# Design review: a minibinder for an ImmA/IrrE family metallo-endopeptidase

An arginine on the target stood beside a largely hydrophobic pocket, offering both a charge to pair with and a long side chain to lie against. The target was an ImmA/IrrE family metallo-endopeptidase from Alphaproteobacteria, possibly a single domain of it, and the 84-residue minibinder met it mainly through the binder's first helix.

Target sequence: MRKRPNRPINKNMFAGIEITEVDVTNLDSPERIISYAQKNGYCNGACTDIERLISDNPELELDFADLGQNDARIIKVAEKRYRITVNSKHPKSRQRFSMAHEYIHYQMHRDKLAQMPDGEQILHRNEERNPIEYEANAGAADILMPKEVFMQVLKETNGKIGKMAEAFQVSTLALRYRAKNLDIPGHGL

Starting binder: QSSNPEKYSDESLQALMRFQILLFQDAIEHAKNPKLKKKFLKEGMENIIDGYAKHGSRFTKEFRKYILKVLAELKKALSELNSQ

Backbone model:
Amino acid sequence: MRKRPNRPINKNMFAGIEITEVDVTNLDSPERIISYAQKNGYCNGACTDIERLISDNPELELDFADLGQNDARIIKVAEKRYRITVNSKHPKSRQRFSMAHEYIHYQMHRDKLAQMPDGEQILHRNEERNPIEYEANAGAADILMPKEVFMQVLKETNGKIGKMAEAFQVSTLALRYRAKNLDIPGHGL
Amino acid sequence: QSSNPEKYSDESLQALMRFQILLFQDAIEHAKNPKLKKKFLKEGMENIIDGYAKHGSRFTKEFRKYILKVLAELKKALSELNSQ
């Protein structure tokens, strides 16, 4: 059974009609997030619309602020209410990765939010310190650059990293990180 | 650990090779210090030579020429870095 992403439909208004919805507050793996995004119109070509995935989630708020050296953060602001803040000073491509990183924390690490550091330079911080941060980076790369789409875009662009970065709306650093995930040499990481 | 090249068409294998070359060039360009830059130069040349040796016959003449040009450029950069 699948629940739709917006808000719960008042099922009393539809007595006698079963409405199947995806519970967007419980997409607890990158694979589930990708499947949901692809099936529900959150993908514009190769670009996963992470901002809309967040905005349409009834438990999530998204705002932008100058966070200095930090890329982003997520905090629990009330029961079933979380706020993702993204650094307003960063380019959109960097902001999109930051959004995806915190979105993974929301879907997979909610129980541990109080113990996590702010997302300081998410891709520039090594993951050796914390398996949770590795998982968040890996999941972010997965949902922004799903493996099958990545390989298709790689073929379509003849491997040109500038065109790939444009297609996914990510930085070349994010492409290098994804290459590391996929065991493709050259990433320098 | 390379991809499984037997599963790729010649066109796709060439695209993957180009992607790897461009990634190495990007990593070299953004290396934090000369020691890391030298490491990436050596790794890049090694990987590109190996890929060319294993799969070069599946590449177009134009792409093979491109690879040799890139290798010459990396060798020159490494030589210049070693002389500093």

All structures and outcomes here were computed, and none was measured in an experiment. Substitutions were made only in the binder, each time on the running best, and residues numbered above 84 belong to the target.

## The pocket and its flanking loops

Trial 1 put proline in place of Arg18 and came out far behind the starting design in the prediction. Arg18, in the first helix, had rested against the target's Asn158 and hydrogen-bonded to its backbone. The variant could not be placed reliably on the target. Proline lacks the amide hydrogen that a helix relies on, so it may have distorted this stretch.

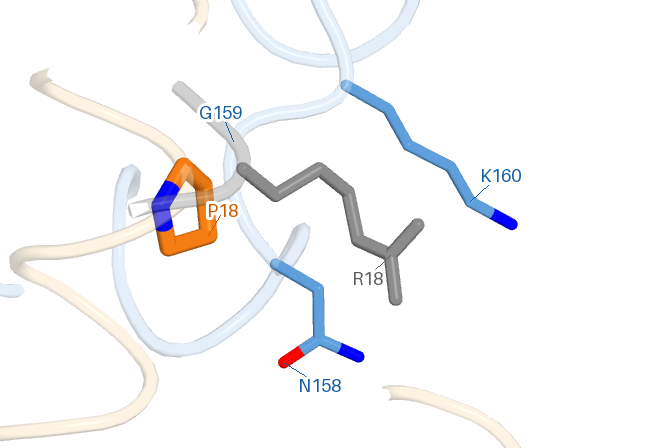
Proline in place of Arg18 near target Asn158, Gly159 and Lys160, with the old side chain gray, the new one orange and target residues blue. Throughout, dashed lines are the polar contacts of just the one model drawn; the text counts only contacts that most of the models share.

Trial 2 combined methionine in place of Phe19, tyrosine in place of Leu22, isoleucine in place of Asp26 and glutamate in place of Ala27. Predicted binding was greatly reduced. Phe19 had filled the target pocket formed by Phe150, Leu154, Gly159, Ile161, Met164, Ala179 and Ile184. Leu22 had lain against Lys160 and Ile161, and Asp26 had formed a salt bridge with the target's arginine, Arg176. No dependable complex emerged, and no single substitution could be blamed.

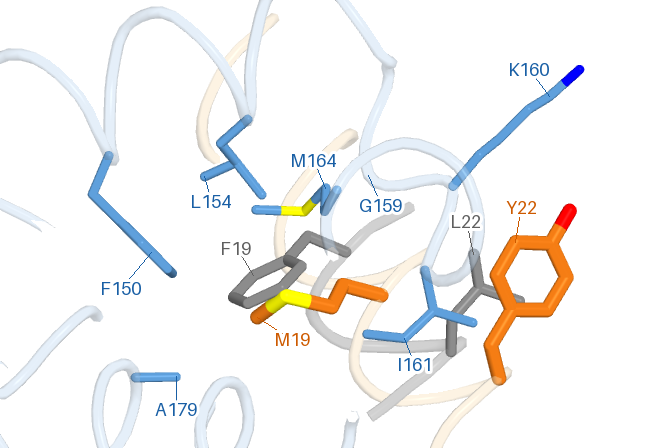
Methionine in place of Phe19 and tyrosine in place of Leu22, with target Phe150, Leu154, Lys160 and Ile161.

Trial 3, with glutamate in place of Ser12, tyrosine in place of both Phe24 and Phe40, and lysine in place of Arg64, was predicted to be deleterious. The phenylalanines had covered Pro185, Gly186 and Gly188 in the target's terminal loop, and neither tyrosine kept a lasting contact. Glu12 reached Lys155, but the binder shifted and Gln20 and Leu23 also lost contacts with that loop. The added hydroxyls may have suited it poorly.

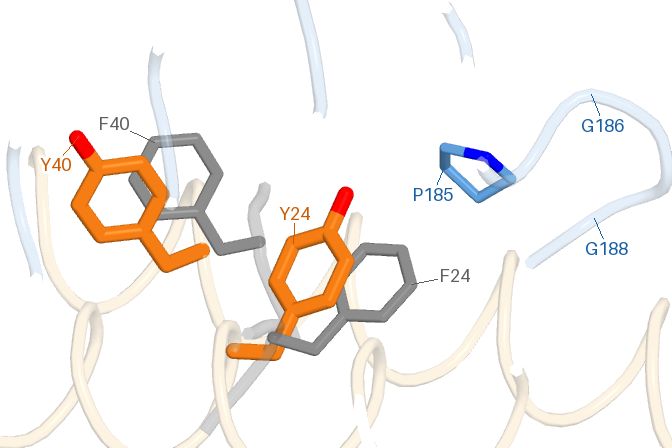
Tyrosine in place of Phe24 and Phe40, with target Pro185, Gly186 and Gly188.

In trial 4, tyrosine in place of Phe19 sharply reduced predicted binding. The ring stayed in the pocket and gained a hydrogen bond to the backbone of target Leu175, but it lost Ile184, while the binder's Gln20 lost Pro185. The new bond probably did not repay the cost of fitting a hydroxyl among nonpolar side chains.

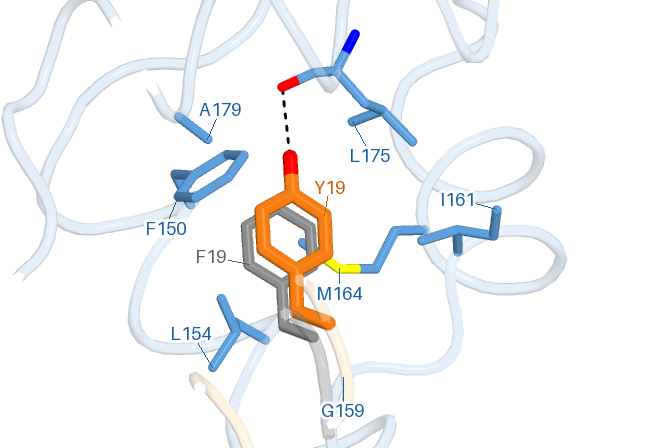
Tyrosine in place of Phe19, with target Phe150, Ile161, Met164 and Leu175.

## The binder's N-terminal loop and first helix

Trial 5 put isoleucine in place of Ser3 and came out ahead in the prediction. The serine had no settled partner, whereas isoleucine lay against the target's Met151, Leu182 and Ile184, plausibly anchoring the binder's loop on this hydrophobic patch. Gln1 and Ser2 gained hydrogen bonds to Asp142 and Lys147, respectively. This variant became the running best.

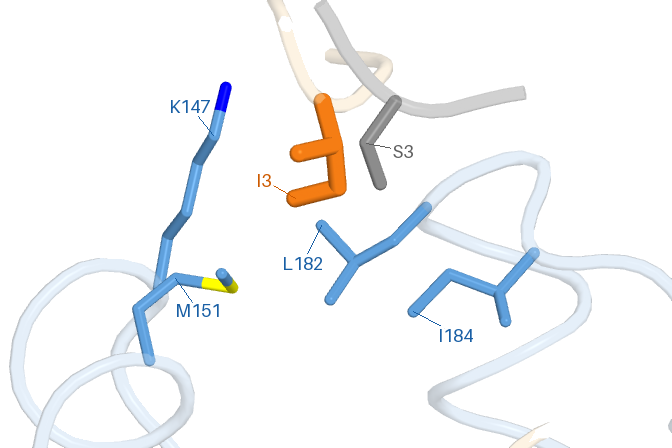
Isoleucine in place of Ser3 near target Met151, Leu182 and Ile184, with the old binder laid onto the new pose.

Trial 6 brought lysine in place of Glu11, glutamate in place of Arg18, tyrosine in place of Phe19 and isoleucine in place of Leu23. The set was predicted to be strongly deleterious. The original residues had touched target Lys155, Asn158, the pocket and Gly186, and the variant found no convincing position. Tyr19 had already been costly alone, and Lys11 may have added repulsion from Lys155.

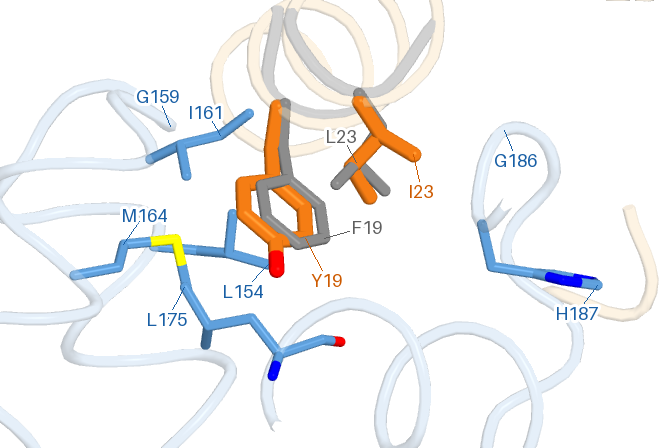
Tyrosine in place of Phe19 and isoleucine in place of Leu23, laid onto the earlier pose near target Leu154, Ile161 and Gly186.

Trial 7 used lysine in place of Leu16, phenylalanine in place of both Gln20 and Leu22, and glutamate in place of Asp26. It fell far behind in the prediction. Leu16 had sat against target Leu154 and Ile184, and Gln20 against Ile184 and Pro185. Adding charge and bulk there could have been disruptive, but the modelled complex was too uncertain to show how.

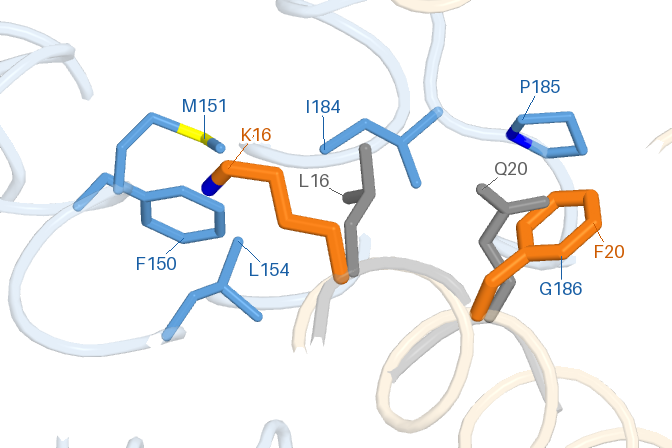
Lysine in place of Leu16 and phenylalanine in place of Gln20, laid onto the earlier pose near target Leu154, Ile184 and Pro185.

Trial 8 put lysine in place of both Ile3 and Leu16, glutamine in place of Tyr8 and aspartate in place of Glu11. Predicted binding was reduced. Position 3 left its hydrophobic patch, position 8 lost target Glu148 and Met151, position 11 lost Lys155, and Lys16 only grazed Leu154. The hydrogen bonds from Gln1 and Ser2 also went, suggesting that the whole N-terminal loop had let go.

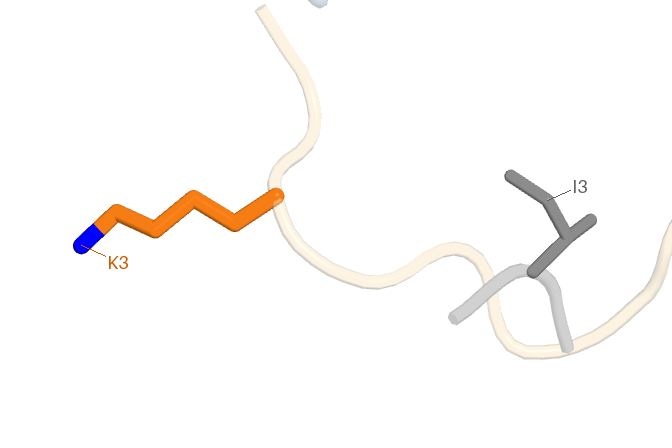
Lysine in place of Ile3, with the old binder laid onto the new pose and no target residue near enough to draw.

## The pocket and its rim at Asn158

Histidine in place of Phe19, in trial 9, was predicted to be strongly deleterious. Where phenylalanine had seated itself in the pocket, this variant gave no trustworthy arrangement. As with tyrosine, the likely difficulty was a polar group in hydrophobic surroundings.

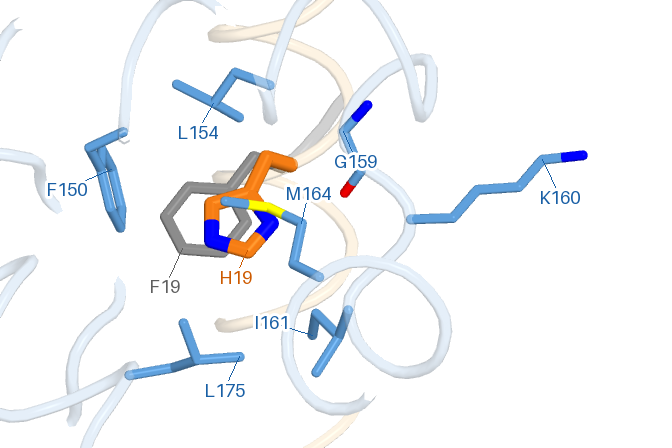
Histidine in place of Phe19, laid onto the earlier pose among target Phe150, Leu154, Ile161 and Met164.

Asparagine in place of Arg18, in trial 10, improved predicted binding. The shorter residue kept the hydrogen bond to the backbone of target Asn158 without arginine's packing. Phe19 gained contact with Leu175, while Ile3 lost Leu182. Removing a positive charge near target Lys160 may have helped, though the contacts gave no clear explanation. Asn18 joined Ile3 in the running best.

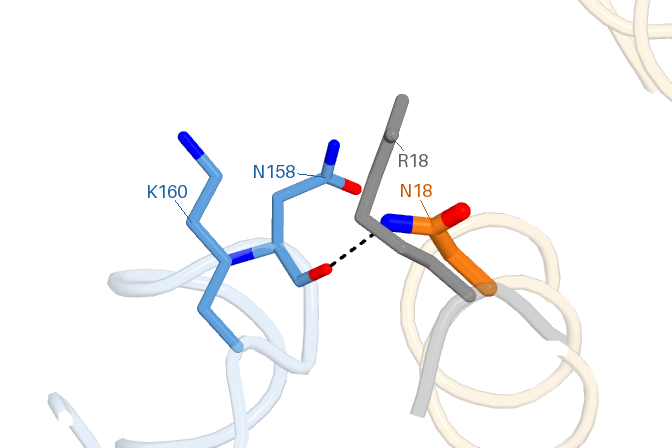
Asparagine in place of Arg18, with target Asn158 and Lys160.

## Arg176 and the target's terminal loop

Trial 11 combined leucine in place of Tyr8, tyrosine in place of Asp26, serine in place of Ala27 and lysine in place of Pro34. Together they were predicted to be beneficial. Tyr26 exchanged the salt bridge for packing against target Thr172 and Arg176. Ser27 hydrogen-bonded to the backbone of Gly186, His187 and Gly188, a loop that alanine had only brushed. Leu8 kept Met151 but lost Glu148, and Lys34 stayed clear of the target. No substitution could be credited separately, and all were carried forward.

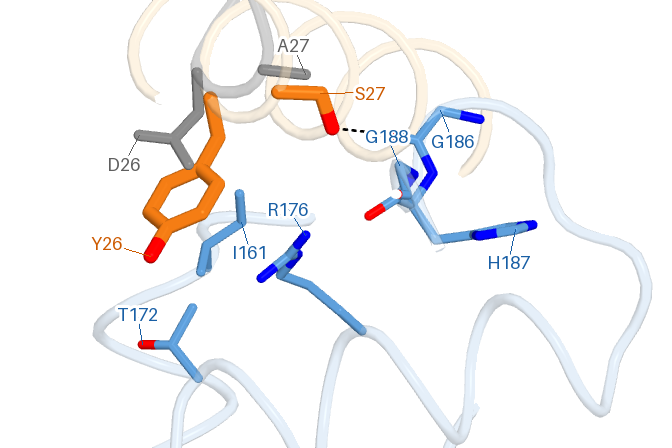
Tyrosine in place of Asp26 and serine in place of Ala27, with target Thr172, Arg176 and Gly186 to Gly188.

Trial 12 had leucine in place of Gln25, aspartate in place of Tyr26, phenylalanine in place of Asn47 and isoleucine in place of Gly51. It came out far behind in the prediction. Asp26 restored the salt bridge to target Arg176, and Phe47 touched Gly186 as well as Pro185, yet Phe19 lost Ile184 and Leu23 lost Gly186. Positions 25 and 51 stayed off the interface. Losing the tyrosine or crowding the binder's second helix may have mattered.

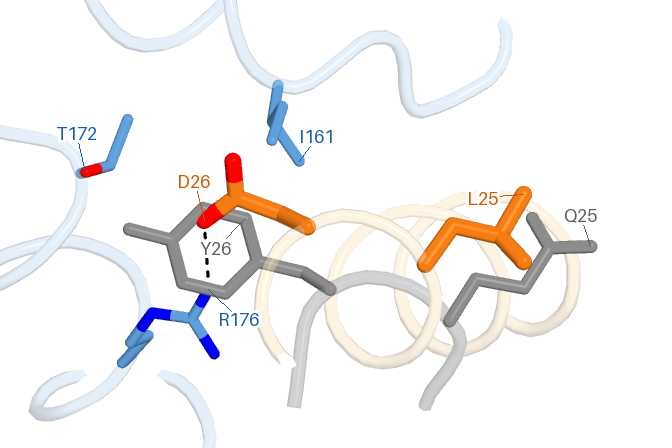
Aspartate in place of Tyr26 and leucine in place of Gln25, with target Ile161, Thr172 and Arg176.

## From the N-terminal loop to the pocket

With alanine in place of Ser2, trial 13 left predicted binding essentially unchanged. The hydrogen bond to target Lys147 came from the binder's backbone and survived, so the hydroxyl appeared dispensable. The running best kept serine.

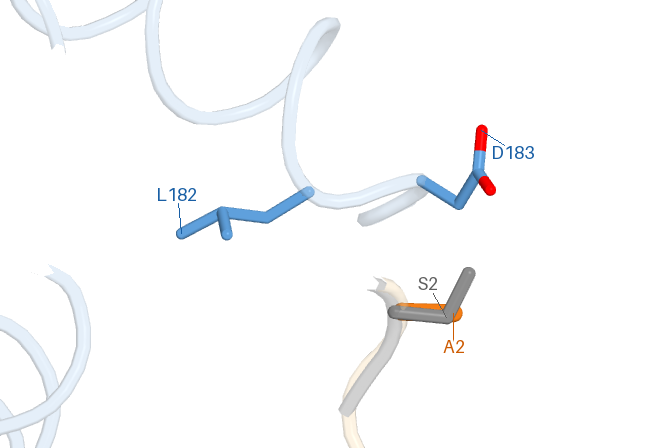
Alanine in place of Ser2, with target Leu182 and Asp183.

Trial 14 put alanine in place of Leu8, valine in place of Glu11, isoleucine in place of Leu23 and serine in place of Asn47. Predicted binding was greatly reduced. Ala8 no longer reached target Met151, Val11 could not form the salt bridge with Lys155, Ile23 and Leu22 both lost Ile161, and Ser47 scarcely met Pro185. These scattered losses probably added up.

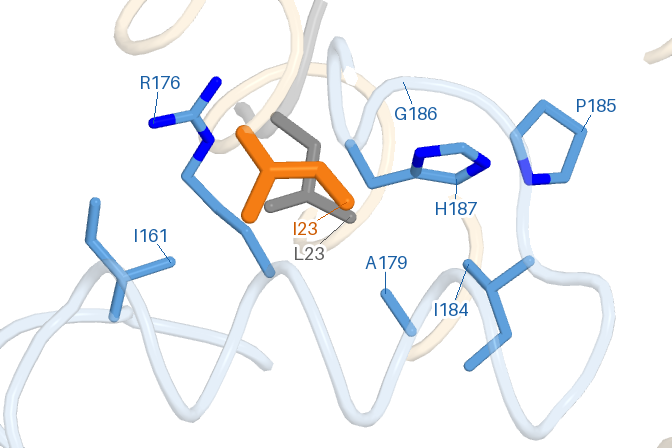
Isoleucine in place of Leu23, with target Ile161, Arg176 and Gly186.

Leucine in place of Phe19, in trial 15, was predicted to be about neutral. It retained target Phe150, Leu154, Gly159, Met164 and Ile184 while losing Ile161, Leu175 and Ala179. Set beside tyrosine and histidine, this suggested that nonpolar character mattered more than a ring. The running best kept Phe19.

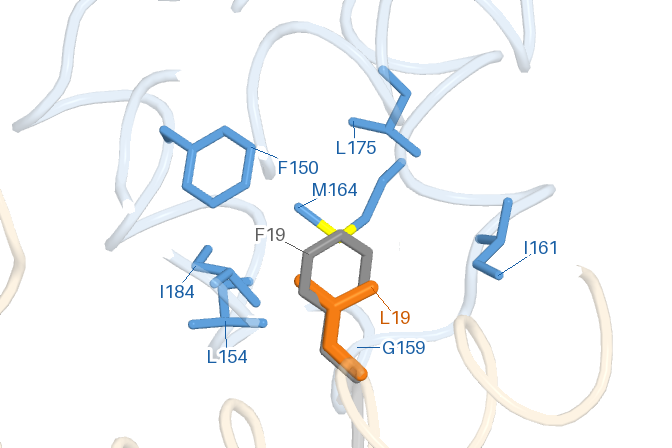
Leucine in place of Phe19, with target Phe150, Leu154, Met164 and Ile184.

## The whole interface

The best design overall came from trial 11 and was far ahead of the start in the prediction. It carried Ile3, Leu8, Asn18, Tyr26, Ser27 and Lys34.

Final binder: QSINPEKLSDESLQALMNFQILLFQYSIEHAKNKKLKKKFLKEGMENIIDGYAKHGSRFTKEFRKYILKVLAELKKALSELNSQ

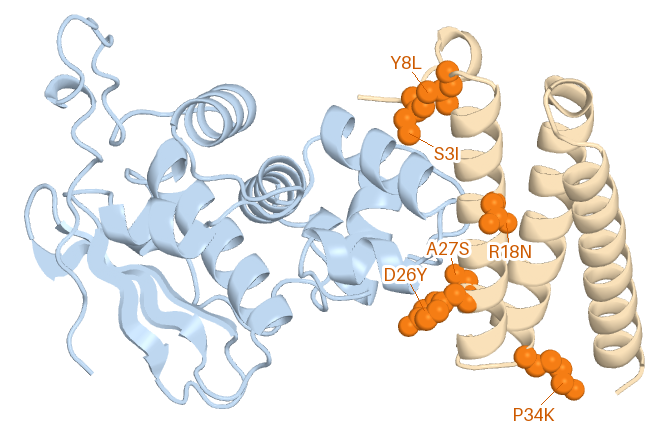
The final complex, with the target pale blue, the binder pale orange and side chains that differ from the start as orange spheres.

The predictions favored phenylalanine or leucine at binder position 19, in the target's pocket, along with isoleucine at 3 on the Met151 patch and asparagine at 18 beside Asn158. On the weaker evidence of grouped substitutions, they favored leucines at 8, 16, 22 and 23, glutamate at 11 opposite Lys155, and tyrosine at 26 against Arg176. The same kind of evidence supported phenylalanines at 24 and 40, serine at 27 and asparagine at 47 along the target's terminal loop.

The clearest things to avoid, by these predictions, were proline at 18 and a polar ring at 19. Lysine at 16, isoleucine at 23, methionine at 19 and tyrosines at 24 and 40 appeared only in variants with reduced predicted binding, although none was tested alone.